# Recognition of an EVE domain by a nanobody

The target is a bacterial EVE domain-containing protein. Its site consists mostly of loops rich in acidic residues, bordered by parts of a helix and strands. The binder is a nanobody of 119 residues.

Target sequence: MNYWLFKSEPDAWSWDQQKAKGAVGEEWDGIRNYQARNNMRKMQLGDQGFFYHSNKGLEIVGIVEVCALSHPDSTTDDERWDCVDIKAVKDMPIPVTLKQVKNTPELAEMALVKSMRLSVQPVTEKEWKLVCKMGGL

Starting nanobody: EVQLVESGGGLVQAGGSLRLSCAASGFTYRFAHDYWYRQAPGKQRVVVASINHRGRPKYSNSVKGRFTISRDNAKNTVYLQMNSLKPEDTAVYYCARSLRSRRSSNEHWGQGTQVTVSS

Structure prediction before any mutation:
């Protein structure tokens, strides 16, 4: 099982909107970065991810699950670009802020800290467990 | 402005079929995703089917194999074919359209159509 982090500006696509799609989930479309696209191509069904509000909030607010493998992006006819589908699994009981992550030495190498421009990122199992504990899981 | 109007609801016996229609009017957008939601009495509104701009459908487990979402782009109309209906399918059904070029904080909703499945 692999772990990921998905960045979304809440004015564009919020955690509440993701939850409203229920178990059907939603396409994580509009990605135009090759590294993020390559990360999505590595995902497997059942992989888990953090839902992170970027720009406003700057916090991890929920847990998602990959429910469809990489496939052509529905917001372009250009076949170079892919999306996956994700579905909401649960709220983070206590949102985990970017500030909290930056102030945690065990998370210093987390992609959320080191690769701030990458909107779809890998998370190690160690990082996953610690962030979940910080969020009250 | 996008307007969505559902039709095709009604009363049907268990095991029967209905076809819902959702006529969209106003601004037509190339990368729209369409949804059917339903809301049973006292329950939260939930997605039962979706179709992306490329025509890829998805279904909730409760309706998979019985319901089919489709879209006629020329008529700007989305359909939900409901077969093998069960009393548990009784709900108000809503269509919704997400305008994906804006990354969809801007969903548009119909007024809903009642579907009642008698045992």
């Amino acid at each position: 099982m692999n772990y990921w982090l998905f960045k979304s500006e809440p004015d564009a696509w919020s955690w509440d909107q993701q939850k409203a799609k229920g178990a059907v989930g939603e396409e994580w479309d509009g990605i135009r970065n090759y590294q993020a696209r390559n990360n999505m191509r590595k995902m497997q069904l059942g992989d888990q991810g953090f839902f992170y509000h970027s720009n406003k909030g700057l916090e991890i607010v929920g847990i998602v699950e990959v429910c469809a493998l990489s496939h052509p992006d529905s917001t372009t006819d250009d076949e170079r670009w892919d999306c996956v589908d994700i579905k909401a699994v649960k709220d983070m009981p206590i949102p985990v802020t970017l500030k909290q992550v930056k102030n945690t030495p065990e998370l210093a190498e987390m992609a959320l800290v080191k690769s701030m421009r990458l909107s779809v990122q890998p998370v190690t199992e160690k990082e996953w467990k610690l962030v979940c504990k910080m969020g009250g899981l | 402005e996008v307007q969505l109007v559902e039709s095709g609801g009604g009363l049907v016996q268990a095991g029967g079929s209905l076809r819902l229609s959702c006529a969209a009017s106003g601004f037509t957008y190339r990368f729209a995703h369409d949804y059917w939601y339903r809301q049973a009495p006292g329950k939260q509104r939930v997605v039962v089917a979706s179709i992306n701009h490329r025509g890829r459908p998805k279904y909730s487990n409760s309706v998979k194999g019985r319901f089919t979402i489709s879209r006629d782009n020329a008529k700007n109309t989305v359909y939900l074919q409901m077969n093998s209906l069960k009393p548990e399918d009784t709900a108000v059904y809503y269509c919704a359209r997400s305008l994906r070029s804006r990354r969809s904080s801007n969903e548009h909703w119909g007024q809903g159509t009642q579907v009642t499945v008698s045992s």

Residues are numbered sequentially along each chain, not by an antibody scheme. All structures and binding outcomes here come from computation, not measurement. Each variant changes the nanobody, is built on the best design so far, and is compared with it.

## 1. Glu107 to Leu

Changing Glu107 to Leu brings a large predicted loss in affinity. In the starting design, this CDR3 glutamate forms a salt bridge with Lys21 on the target's helix. Leucine has no charge to offer the lysine, which may explain the loss, but the variant cannot be placed reliably on the target. Glu107 stays.

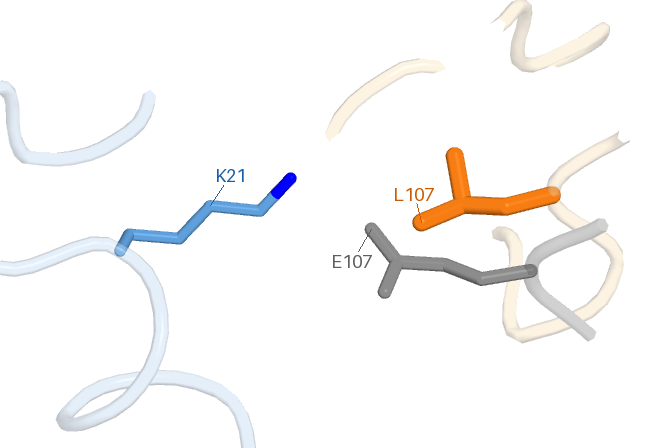
Glu107 to Leu beside target Lys21, with the old side chain in gray, the new one in orange and the target in blue. These views use one predicted model apiece and draw its polar contacts as dashes; the text follows the consensus of the predictions, so the two can differ.

## 2. Arg100 to Gly

Modelled binding deteriorates when Arg100 becomes Gly. The CDR3 arginine forms salt bridges with target Glu26 and Asp29, lies against Glu26 and hydrogen-bonds to the backbone of Glu27. Glycine only grazes target Asp29 and Thr75.

Elsewhere, binder Arg56 gains a hydrogen bond to target His71, and binder Arg102 settles against target Trp13 and Trp28. These additions apparently fall short of replacing the charge pairs, and the change is dropped.

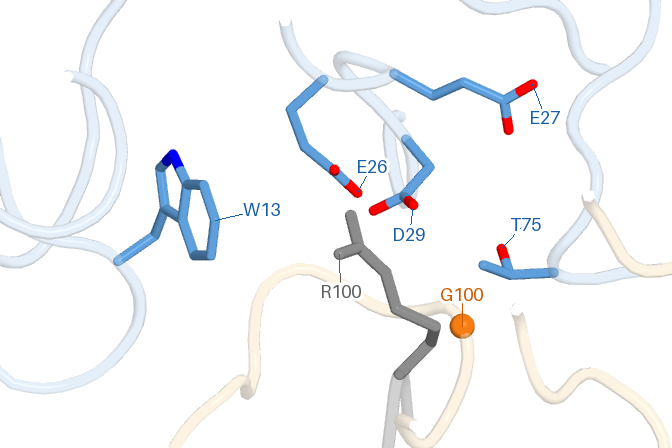
Arg100 to Gly, with target Trp13, Glu26, Glu27, Asp29 and Thr75.

## 3. Arg54 to Asp

According to the model, Arg54 to Asp likely diminishes binding. From CDR2, arginine donates hydrogen bonds to the backbone of target Asp73 and Thr76. Aspartate cannot do so, may be repelled by this acidic loop, and finds no lasting contact.

Nearby, binder Asn52 and Arg56 lose their packing against the target. New contacts from binder Phe31 and Arg103 evidently do not compensate, so Arg54 is retained.

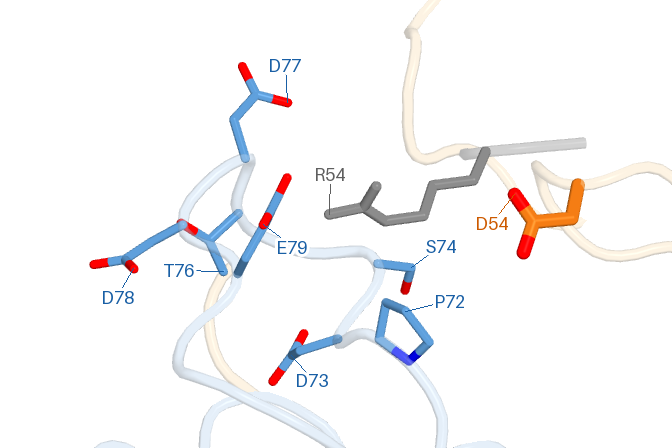
Arg54 to Asp beside the target loop that includes Asp73, Ser74, Thr76 and Glu79.

## 4. Arg100 to Leu

The Arg100 to Leu variant is predicted to be a far weaker binder than the best design so far, still the starting one. Like glycine, leucine cannot pair with target Glu26 and Asp29. Hydrocarbon beside those carboxylates might cost more than an empty space, but the modelled complex is too uncertain to confirm this. The variant is discarded.

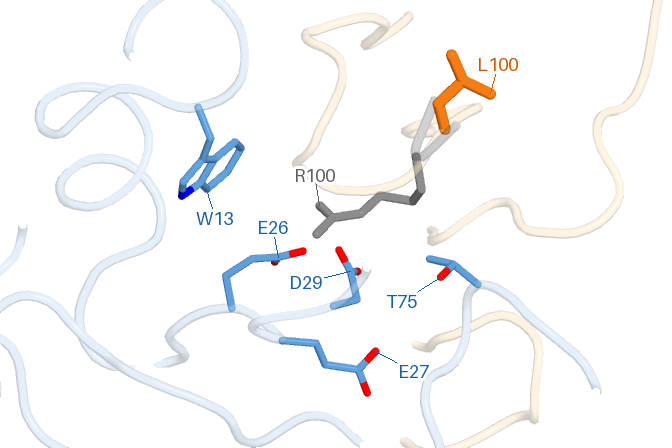
Arg100 to Leu, with target Trp13, Glu26, Glu27, Asp29 and Thr75.

## 5. Arg54 to Tyr, Arg56 to Asp and Arg103 to Tyr

Together, Arg54 to Tyr, Arg56 to Asp and Arg103 to Tyr are computed to be affinity-reducing. Tyr54 rests on target Ser74 but lacks arginine's backbone hydrogen bonds. Asp56 gives up salt bridges with target Glu27 and Asp85 and packing against His71. Position 103 only brushes target Ala12, before and after.

Binder Asn52 and Lys58 also lose contacts. Removing positive charge from CDR2 is a plausible cause, though no single change can be blamed. None is kept.

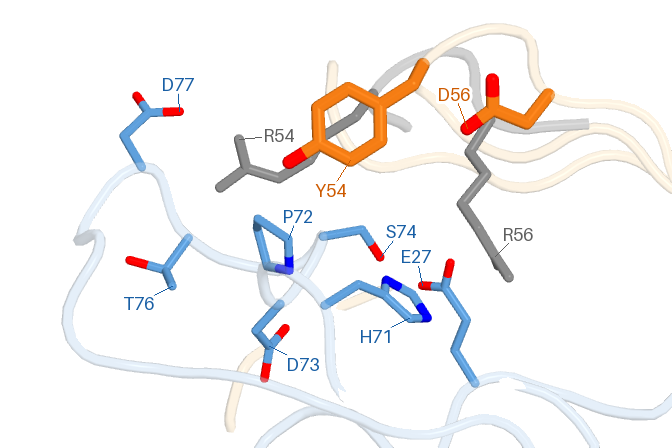
Arg54 to Tyr and Arg56 to Asp, with target residues including Glu27, His71, Asp73, Ser74 and Thr76.

## 6. His33 to Lys

His33 to Lys improves predicted affinity for the target. The CDR1 histidine hydrogen-bonds to target Glu26 and Ser74 and leans on Glu27. Lysine exchanges these contacts for salt bridges with Glu27 and Asp29, while binder Arg100 stops packing against target Glu26.

A long, reliably charged side chain probably suits this acidic cluster better than a mostly neutral ring. Lys33 is carried forward.

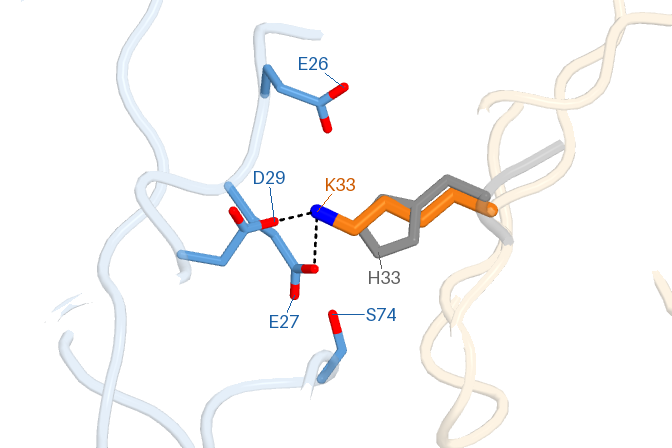
His33 to Lys among target Glu26, Glu27, Asp29 and Ser74.

## 7. Ser105 to Gly

The prediction for Ser105 to Gly is a loss in affinity. In the Lys33 design, this CDR3 serine sits against target Trp13, whereas glycine holds no persistent contact. Lost packing and a more flexible loop could both contribute. Ser105 stays.

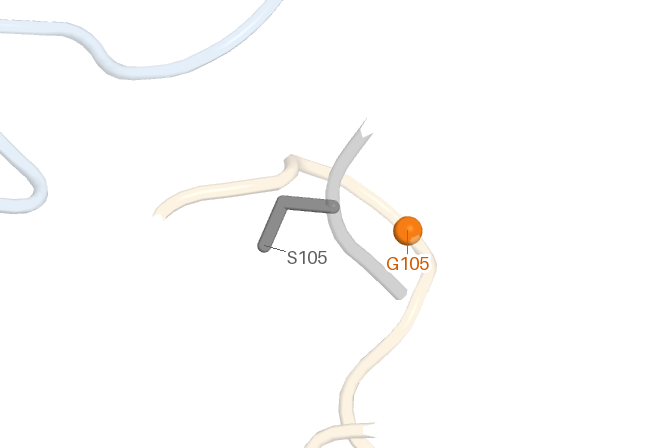
Ser105 to Gly, with the old binder laid onto the new pose and no target residue near enough to draw.

## 8. His53 to Ser, Ser101 to Thr and Arg103 to Lys

Modelled binding improves greatly after His53 to Ser, Ser101 to Thr and Arg103 to Lys. In CDR2, histidine's packing against target Ser74 gives way to a hydrogen bond from Ser53 to that residue's backbone. Binder Phe31 also gains contact with target Asp77. In CDR3, position 101 still has no stable partner, and position 103 still only skims target Ala12.

The smaller serine may fit the target loop more closely, but no variant isolates it, and the contacts hardly explain so large a gain. All three changes join Lys33 in the best design so far.

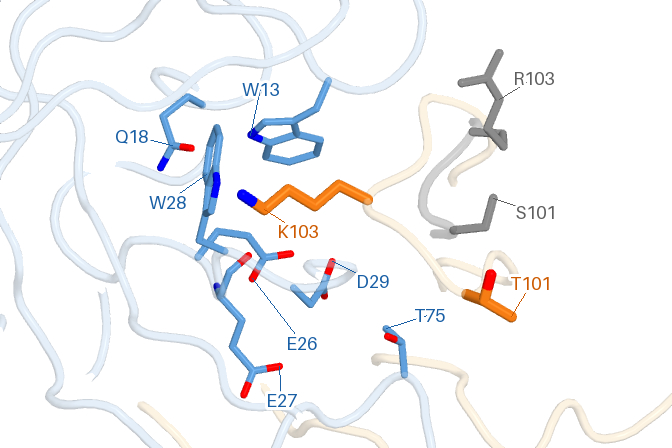
Arg103 to Lys and Ser101 to Thr, with the old binder laid onto the new pose and target residues including Trp13, Trp28, Asp29 and Thr75.

## 9. Ser104 to Thr

The model suggests that Ser104 to Thr has no real effect on binding. Either CDR3 residue makes only glancing contact with target Ala12, so the extra methyl group seems to find little use. Binder Arg100 regains its packing against target Glu26 without evident benefit. The change is not adopted.

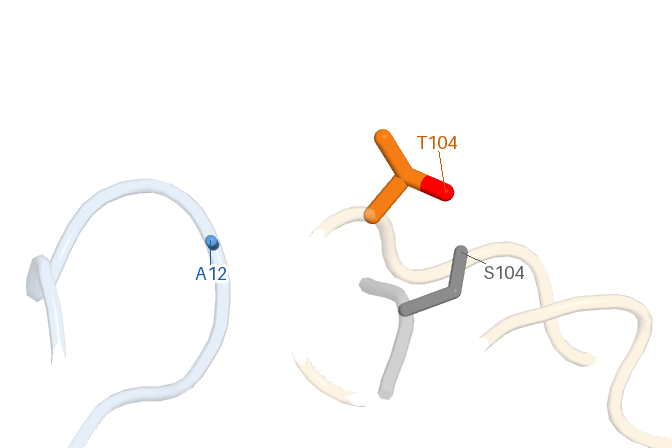
Ser104 to Thr near target Ala12.

## 10. Tyr35 to Asn, Arg54 to Lys and Tyr59 to Arg

The variant with Tyr35 to Asn, Arg54 to Lys and Tyr59 to Arg is expected to bind far more weakly than the best design so far. Tyr35 in CDR1 lies against target Lys21 and hydrogen-bonds to Glu26, whereas the shorter asparagine only hydrogen-bonds to Lys21.

By this stage, Arg54 adds packing against target Pro72 and Ser74 and a salt bridge with Glu79 to its backbone bonds. Lysine preserves only the Ser74 packing and the Thr76 bond, suggesting that charge alone cannot replace the broad guanidinium group. Position 59 remains at the fringe of target Val24. The loss cannot be apportioned among the changes, and all are dropped.

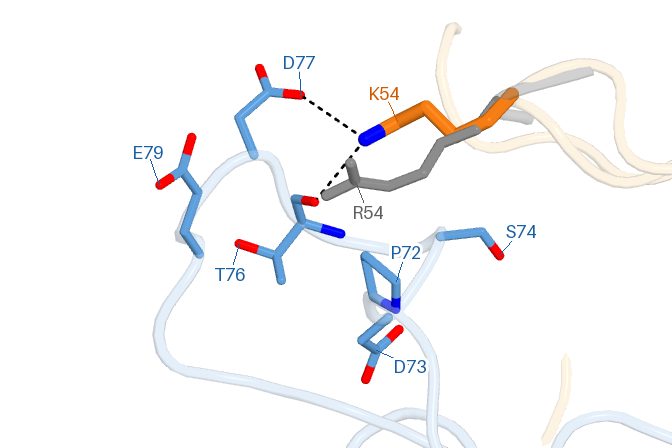
Arg54 to Lys, with target Pro72, Asp73, Ser74, Thr76, Asp77 and Glu79.

## 11. Tyr29 to Glu

Tyr29 to Glu is computed to be affinity-neutral. Neither side chain at this CDR1 position engages the target consistently, which probably explains why a negative charge is tolerated despite the acidic site. Tyr29 is retained.

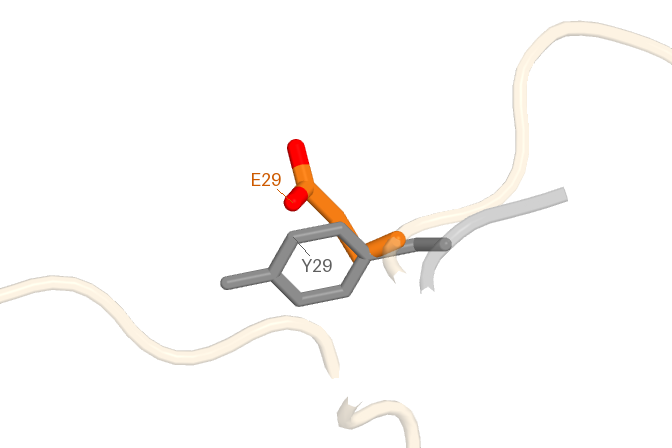
Tyr29 to Glu, with no target residue close enough to show.

## 12. Glu107 to Arg

Glu107 to Arg sharply weakens predicted affinity. The salt bridge with target Lys21 is replaced by two positive charges close together. Since neutral leucine also fares badly here, repulsion is probably only part of the cost, and the acid itself appears to matter. Glu107 again stays.

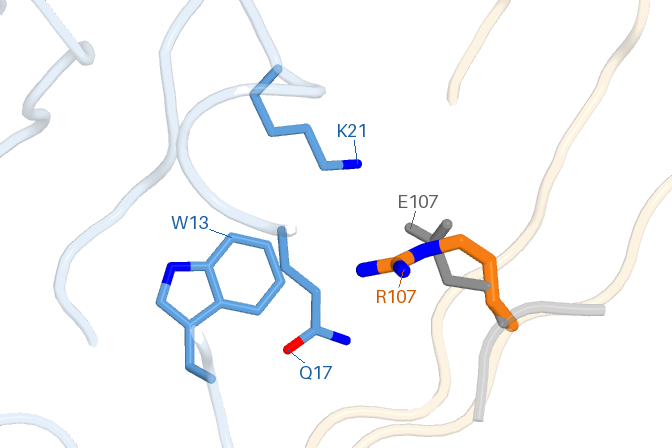
Glu107 to Arg, with target Trp13, Gln17 and Lys21.

## 13. Phe31 to Ser

For Phe31 to Ser, the model points to a loss in affinity. The CDR1 ring covers target Thr75, Thr76 and Asp77, while serine maintains no contact. Binder Arg54 also loses its packing against target Pro72 and its bond to the Asp73 backbone. The ring may therefore both supply surface and steady its neighbours on this loop. Phe31 is kept.

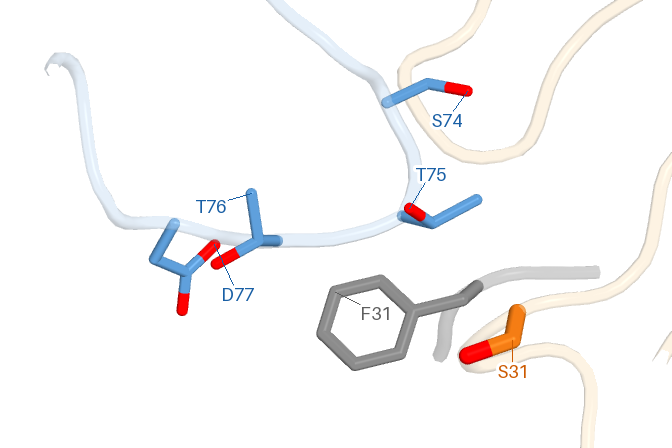
Phe31 to Ser beside target Ser74, Thr75, Thr76 and Asp77.

## 14. Ser98 to Arg, Arg100 to Gly and Ser104 to Thr

Predicted binding remains comparable after Ser98 to Arg, Arg100 to Gly and Ser104 to Thr. In the best design so far, neither Ser98 nor Arg100 holds a steady contact, so removing that arginine may cost less than it does in the starting design. Arg98 forms salt bridges with target Glu26 and Asp29, while Gly100 and Thr104 make little or no contact.

Binder Thr101 now meets target Gly30 and Thr75, and binder Arg56 hydrogen-bonds to target His71. However, binder Arg54 loses its hold on target Asp73, Ser74 and Glu79. Gains and losses seem to cancel, and the changes are not kept.

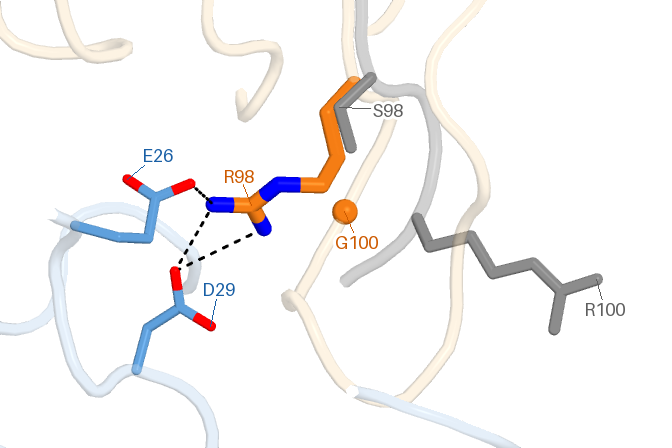
Arg100 to Gly and Ser98 to Arg, with target Glu26 and Asp29.

## 15. Pro57 to Thr, Ser98 to Arg and Arg100 to Gly

In the model, Pro57 to Thr, Ser98 to Arg and Arg100 to Gly likely have no net effect on binding. Position 57 in CDR2 has no regular partner either way. Arg98 again pairs with target Glu26 and Asp29, Gly100 grazes target Thr75, and binder Thr101 and Arg102 gain packing.

Meanwhile, binder Lys33 loses its bridge to target Asp29, and binder Arg54 loses contact with target Pro72 and Asp73. The new arginine may partly compete for an acid that is already paired. This variant is also set aside.

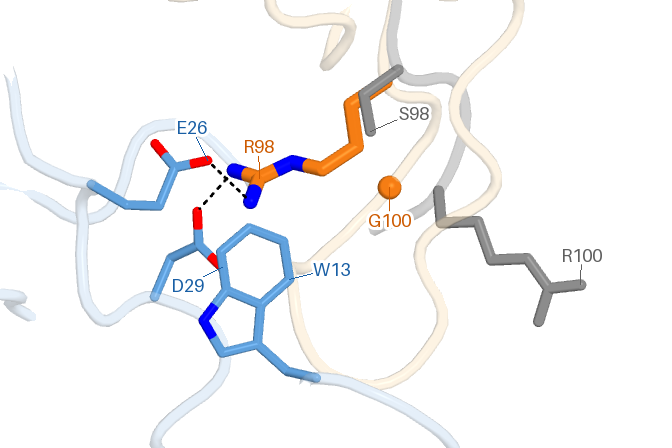
Arg100 to Gly and Ser98 to Arg, with target Trp13, Glu26 and Asp29.

## 16. Arg102 to Lys

The Arg102 to Lys variant is predicted to bind about as well as the best design so far. The CDR3 arginine lightly touches target Ala12 and Gly30, and lysine only Ala12. A swap that preserves charge at the rim probably disturbs little. Arg102 remains.

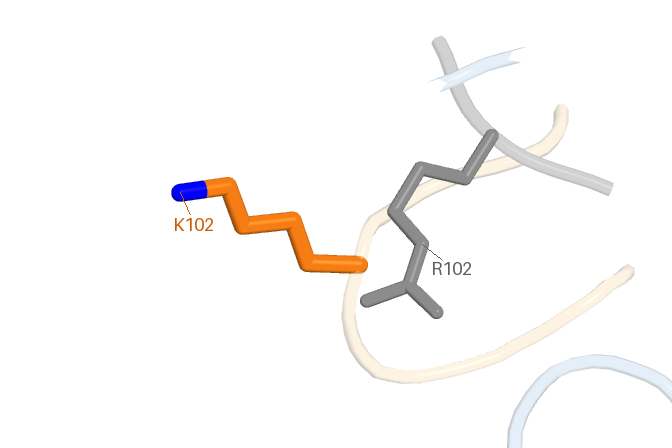
Arg102 to Lys, with the old binder laid onto the new pose and no target residue within drawing range.

## 17. Arg56 to Gln

Arg56 to Gln is modelled as affinity-reducing. The CDR2 arginine rests against target His71 and forms a salt bridge with Asp85, whereas the shorter, neutral glutamine merely brushes target Glu27. Binder Phe31, Arg54 and Lys58 also lose contacts, although Arg100 regains packing against target Glu26. Aspartate likewise fails to engage the target from here, suggesting that reach and positive charge both matter. The change is dropped.

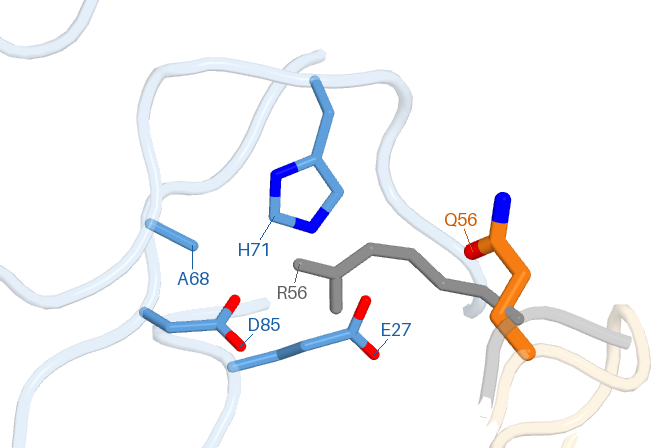
Arg56 to Gln, with target Glu27, Ala68, His71 and Asp85.

## What the target favors

The best design overall is variant 8, which carries His33 to Lys, His53 to Ser, Ser101 to Thr and Arg103 to Lys. It is predicted to bind far better than the starting nanobody, with a confidently modelled interface.

Final nanobody: EVQLVESGGGLVQAGGSLRLSCAASGFTYRFAKDYWYRQAPGKQRVVVASINSRGRPKYSNSVKGRFTISRDNAKNTVYLQMNSLKPEDTAVYYCARSLRTRKSSNEHWGQGTQVTVSS

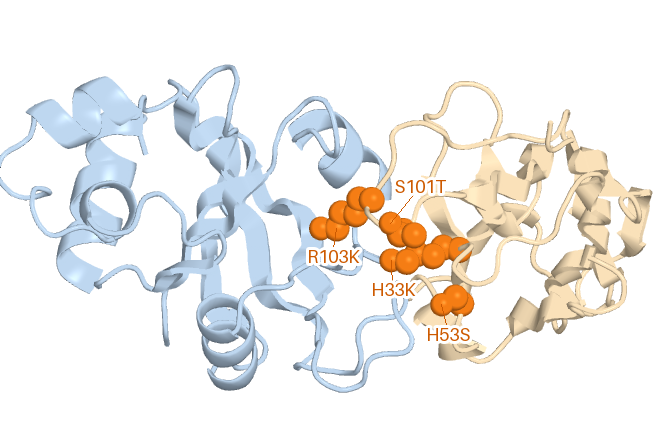
The whole final complex, with the target in pale blue, the binder in pale orange and side chains that differ from the start as orange spheres.

The predictions favor long, positive side chains placed directly opposite the target's acids. Binder Lys33 pairs with target Glu27 and Asp29, and binder Arg56 with target Asp85. Binder Arg54 combines a bridge to target Glu79 with hydrogen bonds to the loop backbone. At target Lys21 the polarity reverses, and an acid is strongly preferred at binder position 107.

They also favor packing from the binder's aromatic Phe31 and retention of Ser105. Support for a small hydrogen-bonding residue at 53 and a tyrosine at 35 comes only from combined changes, as does that for Thr101 and Lys103. Binder Arg30, Tyr37, Val47, Asn52 and Lys58 complete the interface but are untested.

The changes to avoid, on these predictions, are removing or reversing the charge at 107, replacing the arginines at 54 and 56, shrinking Phe31, and placing leucine at 100. Swaps at binder positions 29, 102 and 104 make little difference, and new salt bridges from position 98 bring no predicted gain when established contacts loosen alongside them.